Substitutions in a minibinder designed against an iron-binding protein

Target, an iron-binding protein or one domain of it: MPYSKEVNDRFYGVLNNPQEFSVGRFDPKDPDVATGMTGAPACGDVMKLQLKLDIDERIIDVKFKTYGCGSAIASSTMFVDMLKGKTIEEAKQIKDRDIAEALQLPPIKLHCSVLAEDSIKKAIENWEEKSEHRKHNQYDSSNDEVGQIT

Starting minibinder: GPSPEEPLDLLALEAFRGFAEEAAEDEGEEGNVEEIVEAQMREFRKASLERKQYILSRAIEGYNESPEAAVKVMRELLSQ

Computed backbone of the complex, before any changes:
Amino acid sequence: MPYSKEVNDRFYGVLNNPQEFSVGRFDPKDPDVATGMTGAPACGDVMKLQLKLDIDERIIDVKFKTYGCGSAIASSTMFVDMLKGKTIEEAKQIKDRDIAEALQLPPIKLHCSVLAEDSIKKAIENWEEKSEHRKHNQYDSSNDEVGQIT
Amino acid sequence: GPSPEEPLDLLALEAFRGFAEEAAEDEGEEGNVEEIVEAQMREFRKASLERKQYILSRAIEGYNESPEAAVKVMRELLSQ
């Protein structure tokens, strides 16, 4: 089954100009960066997603690295576009079907949109952990102990 | 087509290299990342398909804590 024009354009865009399509990384220890990595090793796909957030918890930049097929890579680029400018709460509402519909994914490639949804869930979990530890350490700075920050 | 193991080996190589490079950057170390990854992949390729999937899944879980945690998992499970 042939990929849509959108999938093909995004795949070749990443292949030829990866930085223009948000391929890269932020420092995972940056307190303003949320990181999520999800994989389906049985299917041969792995996605790393990083969100850079401002003080209002709005996603101001996104970087990703995806290992997998062309539809997995194209799905990642579409997901990145859907995330920019959203708050964490808005990002929680993005579902795999929204991604699959936007890319017109054939049934055999629907796991690519599930992978993208799972990666955002992991990134949000990372952000919530950092936010909780940031507040705790802020109040406990006199103790010198920086406990369970991941 | 290629065997199920070939795509997984390629995936693991790229992931392990990425994890090790990030861990080295975060620790400020200048170790031989490529030599370490090459040794790890030599052992990874020998593993059964099920074991490969297990190792990669565990490394991904570790990465969600930190790149260093992912590298620690790789070292422990590949006996290096």

All structures and effects on binding described here were predicted by computation, and none was measured.

Round 1. Glu22→Arg in the binder's first helix, together with Glu65→His in its third, weakened the modelled interaction. Glu22 had lain against target Arg25 and formed salt bridges with Arg25 and Lys48, whereas binder Glu65 had no stable contact. The variant could not be placed reliably on the target. Losing the acid beside these basic residues was the likely cause, although the two substitutions were not separated.

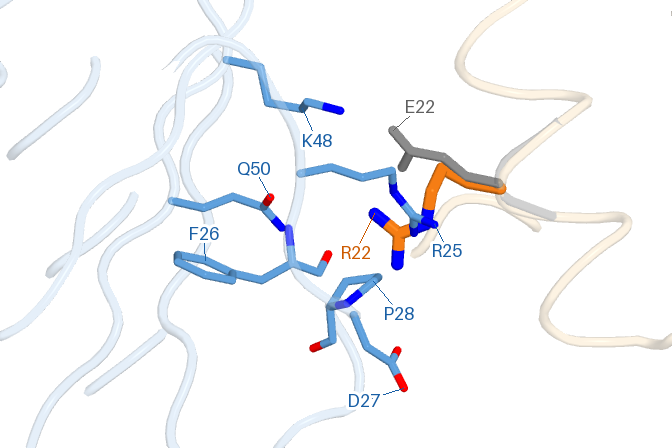
Glu22→Arg overlaid on the earlier pose near target Arg25, Asp27 and Lys48, with the old side chain gray, the new one orange and target residues blue. The close-ups each come from a single predicted structure, whose polar contacts are dashed; the text goes by what most predictions agree on, which may be fewer bonds.

Round 2. Pro7→Arg, early in the first helix, gave a better predicted binder and became the running best. Neither side chain at position 7 touched the target consistently, and binder Pro67 lost its packing against target Pro28, so the contacts did not explain the gain.

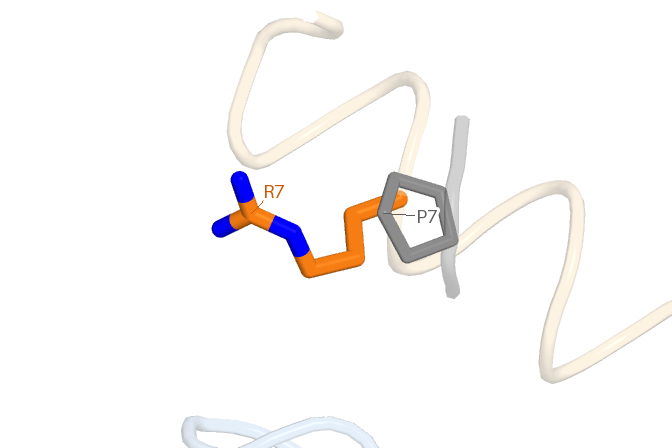
Pro7→Arg, with no target residue near enough to be drawn.

Round 3. With Glu14→Leu in the first helix and Glu68→Asp in the fourth, the modelled interaction became much weaker. Glu14 had rested on target Tyr67, while Glu68 had no persistent contact in the running best. No dependable binding mode emerged. Leucine can pack on an aromatic ring but lacks glutamate's charge, which may have mattered; the shorter acid at position 68 may also have contributed.

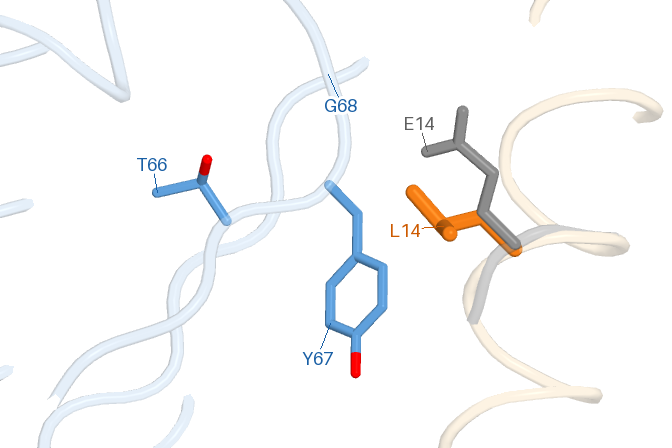
Glu14→Leu overlaid on the earlier pose beside target Thr66, Tyr67 and Gly68.

Round 4. Glu22→Val, combined with Pro67→Glu in the fourth helix, produced a far poorer predicted binder. Valine could not replace the salt bridges from Glu22 to target Arg25 and Lys48, and binder Pro67 had only grazed Arg25. The variant's position on the target was uncertain. Loss of the acid at position 22 was again a plausible cause, though it was not isolated.

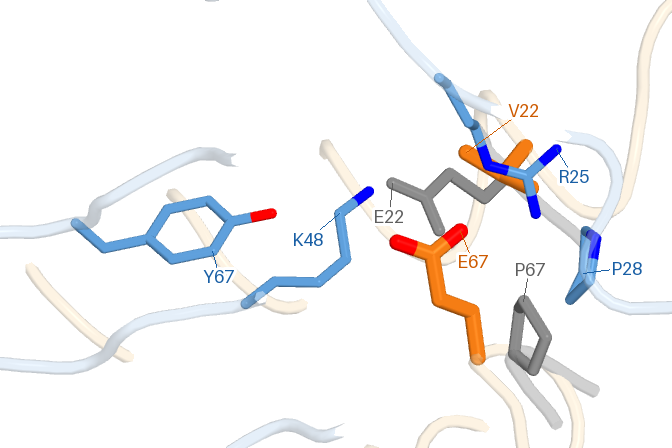
Glu22→Val and Pro67→Glu overlaid on the earlier pose near target Arg25, Pro28, Lys48 and Tyr67.

Round 5. The single substitution Glu14→Arg made the modelled interaction weaker. Glutamate had packed against target Tyr67, and with arginine the complex was no longer well defined. Together with round 3, this suggested that the site preferred an acid to either a basic or a hydrophobic side chain.

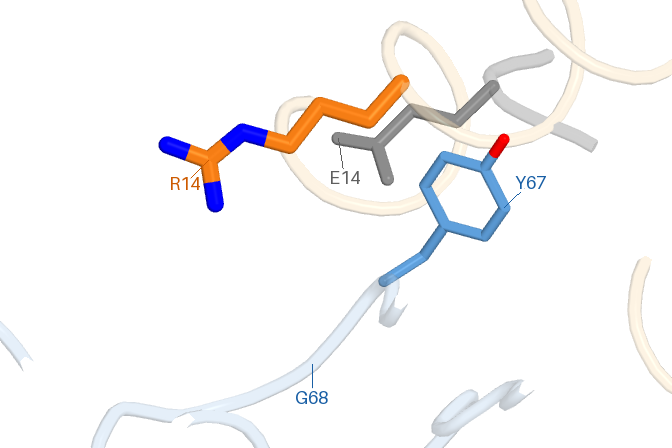
Glu14→Arg beside target Tyr67 and Gly68.

Round 6. Tyr63→Phe, in the third helix, yielded a poorer predicted binder. Tyr63 had packed on target Met37 and Lys48, both in strands, and had hydrogen-bonded to Lys48. The variant lacked a trustworthy pose. Because phenylalanine keeps the ring and removes only the hydroxyl, the hydrogen bond was probably what was missed.

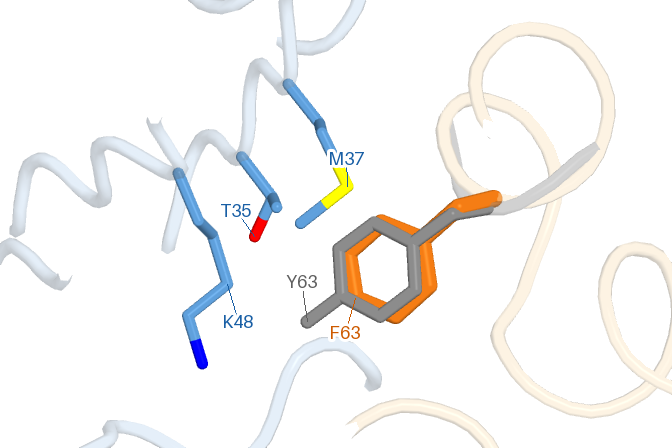
Tyr63→Phe near target Thr35, Met37 and Lys48.

Round 7. Glu25→Ile in the first helix and Asn64→His in the third greatly weakened the modelled interaction. Binder Glu25 had formed a salt bridge with target Arg25, and Asn64 had both packed on target Met37 and hydrogen-bonded to its backbone. The variant did not settle into a clear placement. Isoleucine cannot form a salt bridge, and histidine's bulkier ring may not have reproduced the amide's geometry, but their effects could not be told apart.

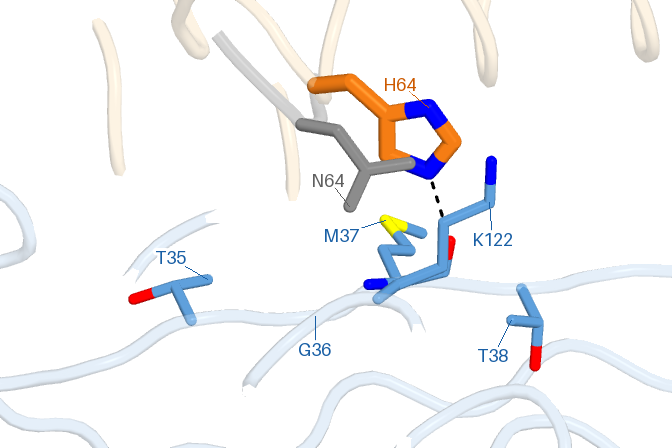
Asn64→His beside target Gly36, Met37 and Thr38.

Round 8. Leu11→Tyr with Phe19→Val, both in the first helix, gave a much poorer predicted binder. Leu11 had nestled against target Gly44, Val46 and Tyr67, and Phe19 had covered target Met37. No reliable complex was obtained. Tyrosine may have crowded the first site, valine may have fallen short of the second, or both.

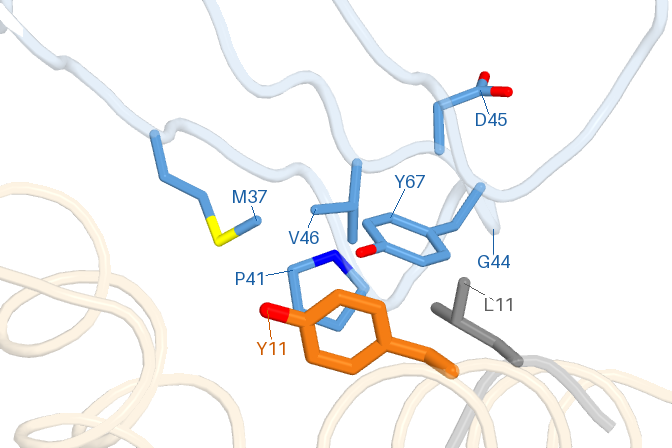
Leu11→Tyr overlaid on the earlier pose near target Gly44, Val46 and Tyr67.

Round 9. Glu22→Leu alone left the modelled interaction far weaker. Leucine is similar in size to glutamate but cannot pair with target Arg25 or Lys48, and the binder's placement became uncertain. This round isolated position 22 and, in agreement with the arginine and valine variants, pointed to a need for negative charge there.

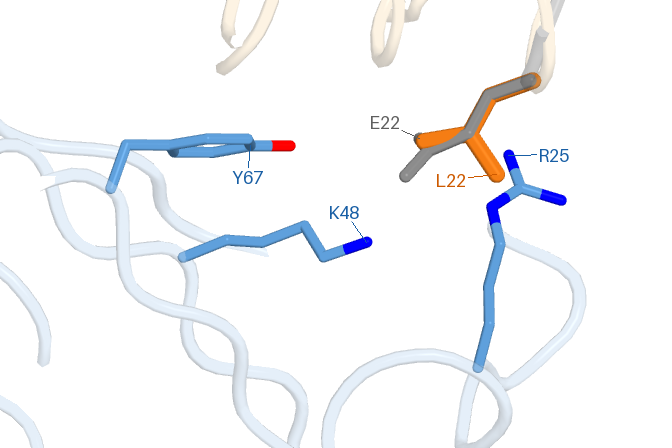
Glu22→Leu overlaid on the earlier pose near target Arg25, Lys48 and Tyr67.

Round 10. Leu8→Ala in the first helix and Ile60→Val in the third resulted in a poorer predicted binder. Leu8 had touched target Pro41, and Ile60 had sat on target Met37, Thr38 and Val46. The resulting pose was unreliable. Both substitutions shortened hydrophobic side chains, so looser packing was a reasonable explanation, though neither could be singled out.

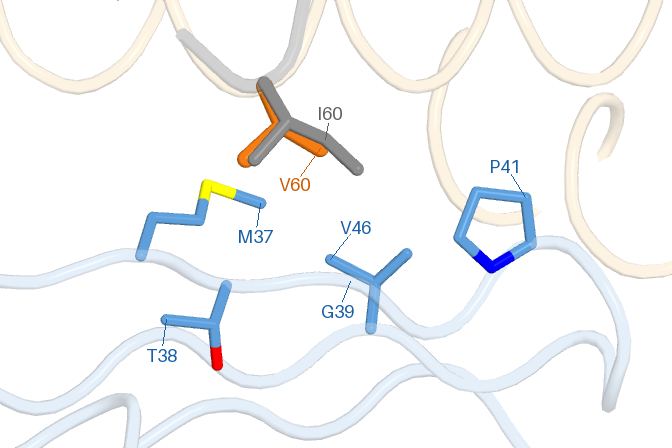
Ile60→Val near target Met37, Thr38, Pro41 and Val46.

Round 11. When Asp26→Tyr in the first helix was paired with Tyr63→Val, the modelled interaction weakened sharply. Asp26 had formed a salt bridge with target Arg25, while also lying near the like-charged target Asp27. Valine at position 63 lacked both the hydroxyl that had bonded to target Lys48 and the ring that had packed on Met37 and Lys48. No clear binding mode remained, and either change could have contributed.

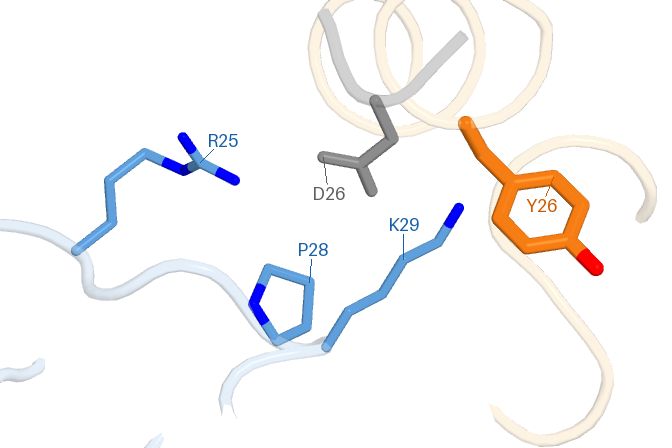
Asp26→Tyr near target Arg25, Pro28 and Lys29.

Round 12. Asp26→Leu on its own made the design a poorer predicted binder. Leucine packed on target Lys29 and removed the like-charge pairing with Asp27, but gave up the salt bridge to Arg25. Binder Glu22 also lost its packing and salt bridge with Arg25. The new nonpolar contact apparently did not compensate for losing these charge pairs on the target's loop.

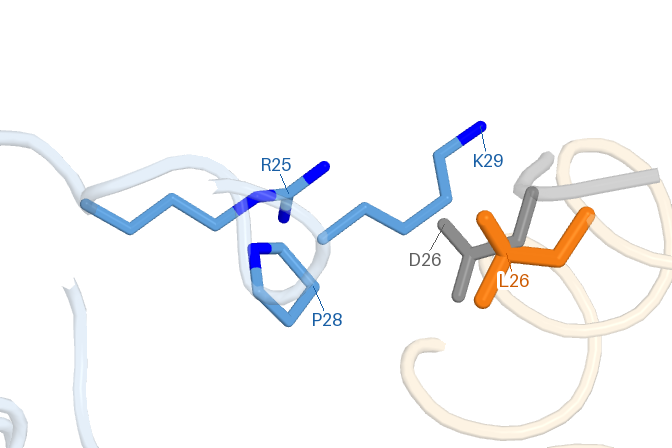
Asp26→Leu near target Arg25, Pro28 and Lys29.

Round 13. Leu11→Gln and Glu25→Lys together made the modelled interaction much weaker. Glutamine put a polar amide where leucine had met target Gly44, Val46 and Tyr67, and lysine reversed the charge that had paired with target Arg25. The variant could not be positioned with confidence. Either substitution might have been responsible, although this round and round 8 both fitted a preference for leucine at binder position 11.

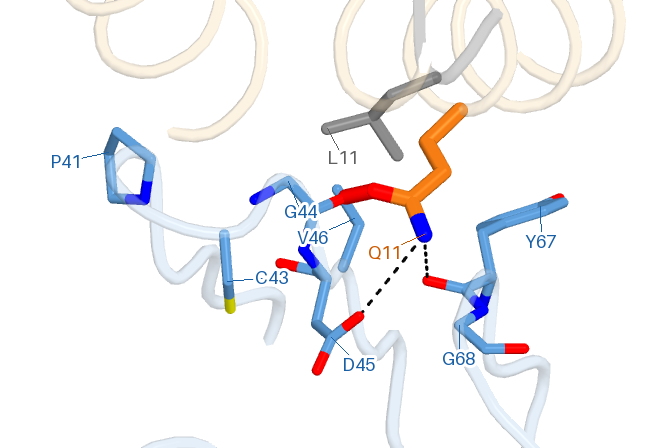
Leu11→Gln near target Pro41, Gly44, Val46 and Tyr67.

Round 14. Ala15→Leu, in the first helix, strengthened the modelled interaction and was carried into the running best. Alanine had scarcely reached target Tyr67, whereas leucine packed against Met37, Val46 and Tyr67. A salt bridge also formed between binder Glu68 and target Lys29. The larger side chain probably filled vacant space over the hydrophobic face of the target's strands.

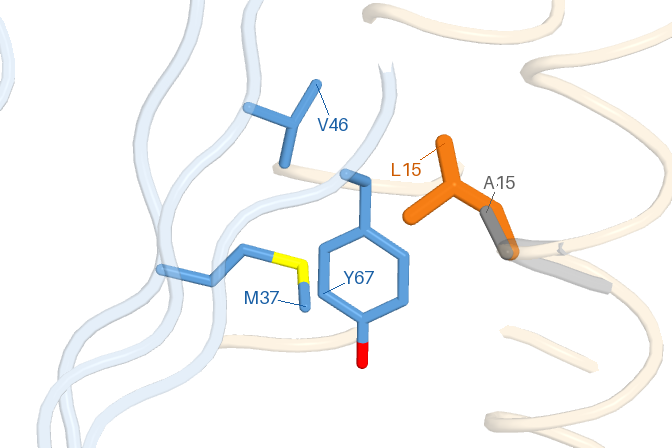
Ala15→Leu near target Met37, Val46 and Tyr67, with the old binder overlaid on the new pose.

Round 15. Leu15→Met, with Leu56→Ile in the third helix, gave a better predicted binder, and both substitutions were kept. Methionine still packed on target Val46 and Tyr67 but no longer on Met37, and isoleucine met target Pro41 as leucine had. A subtly better fit was possible, but the contacts did not account for the gain or show which substitution produced it.

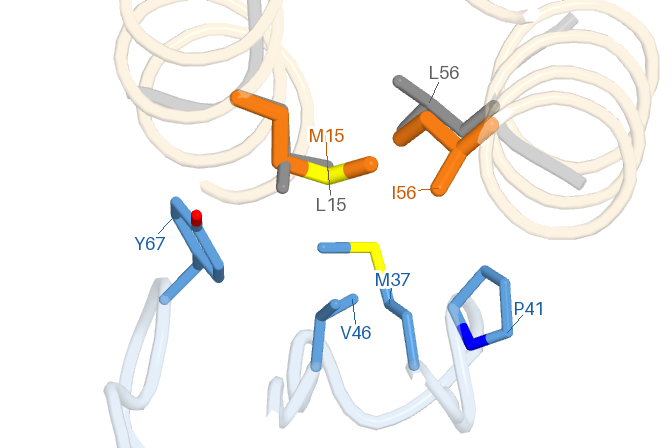
Leu15→Met and Leu56→Ile near target Met37, Pro41, Val46 and Tyr67.

Round 16. With Gly18→Glu and Glu25→Lys, both in the first helix, the modelled interaction grew stronger, and the variant became the running best. Glycine had made no lasting contact. Glu18 packed on target Arg25 and Tyr67, formed salt bridges with Lys48 and Lys65, and hydrogen-bonded to Tyr67. Binder position 25 exchanged its salt bridge to target Arg25 for one to Asp27. The pose shifted, so that binder Arg7 reached target Cys69, Leu11 reached Gly68, and Glu14 paired with Lys65. Binder Glu22 stopped packing on Arg25, and Asp26 lost both its bridge to Arg25 and its unfavorable proximity to Asp27. An added acid among basic residues offered a plausible explanation, but the two substitutions were not tested apart. The acceptance of Lys25 here hinted that Gln11 had been the liability in round 13.

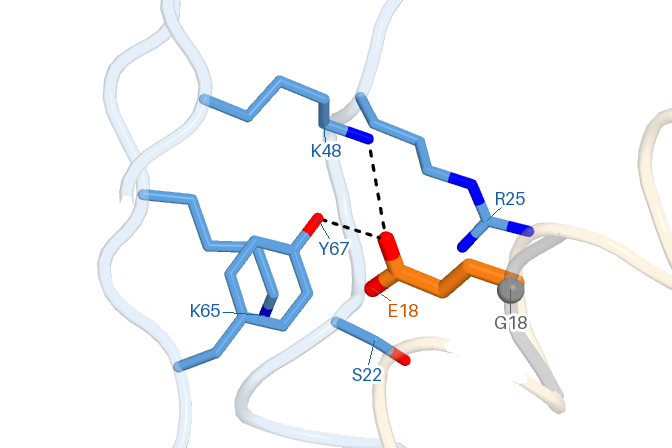
Gly18→Glu near target Arg25, Lys48, Lys65 and Tyr67, with the old binder overlaid on the new pose.

The design from round 16 was the best overall. It carried Pro7→Arg, Ala15→Met, Gly18→Glu, Glu25→Lys and Leu56→Ile, had a confidently modelled interface, and was a far better predicted binder than the starting design.

Final minibinder: GPSPEERLDLLALEMFREFAEEAAKDEGEEGNVEEIVEAQMREFRKASLERKQYIISRAIEGYNESPEAAVKVMRELLSQ

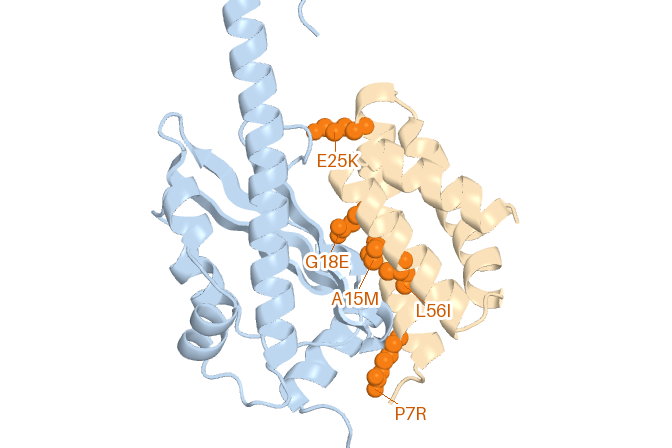
The whole final complex, with the target pale blue, the binder pale orange and side chains that differ from the start shown as orange spheres.

Against this target, the predictions favored hydrophobic packing bordered by complementary charges, supplied mainly by the binder's first and third helices. The target surface around Met37, Val46 and Tyr67 suited leucine at binder position 11, methionine or leucine in place of alanine at 15, phenylalanine at 19 and isoleucine at 60, while Gln53 and Ile56 covered target Pro41. Binder Tyr63, with its hydroxyl intact, and Asn64, bonded to the backbone of target Met37, provided polar contacts along the strands. The preferences at positions 11, 19, 56, 60 and 64 rested only on paired substitutions, and Gln53 was never varied.

The target's Arg25, Lys29, Lys48 and Lys65 favored acids at binder positions 14, 18, 22 and 26, with the clearest evidence at 22. Lysine at binder position 25 suited target Asp27 when accompanied by Glu18. Arginine was preferred to proline at position 7, for reasons that remained unclear. The predictions argued against replacing the acids at 14, 22 or 26 with hydrophobic or basic residues and against removing the Tyr63 hydroxyl. More tentatively, they also disfavored shrinking the hydrophobic side chains at the interface or placing a polar or bulky aromatic residue at binder position 11.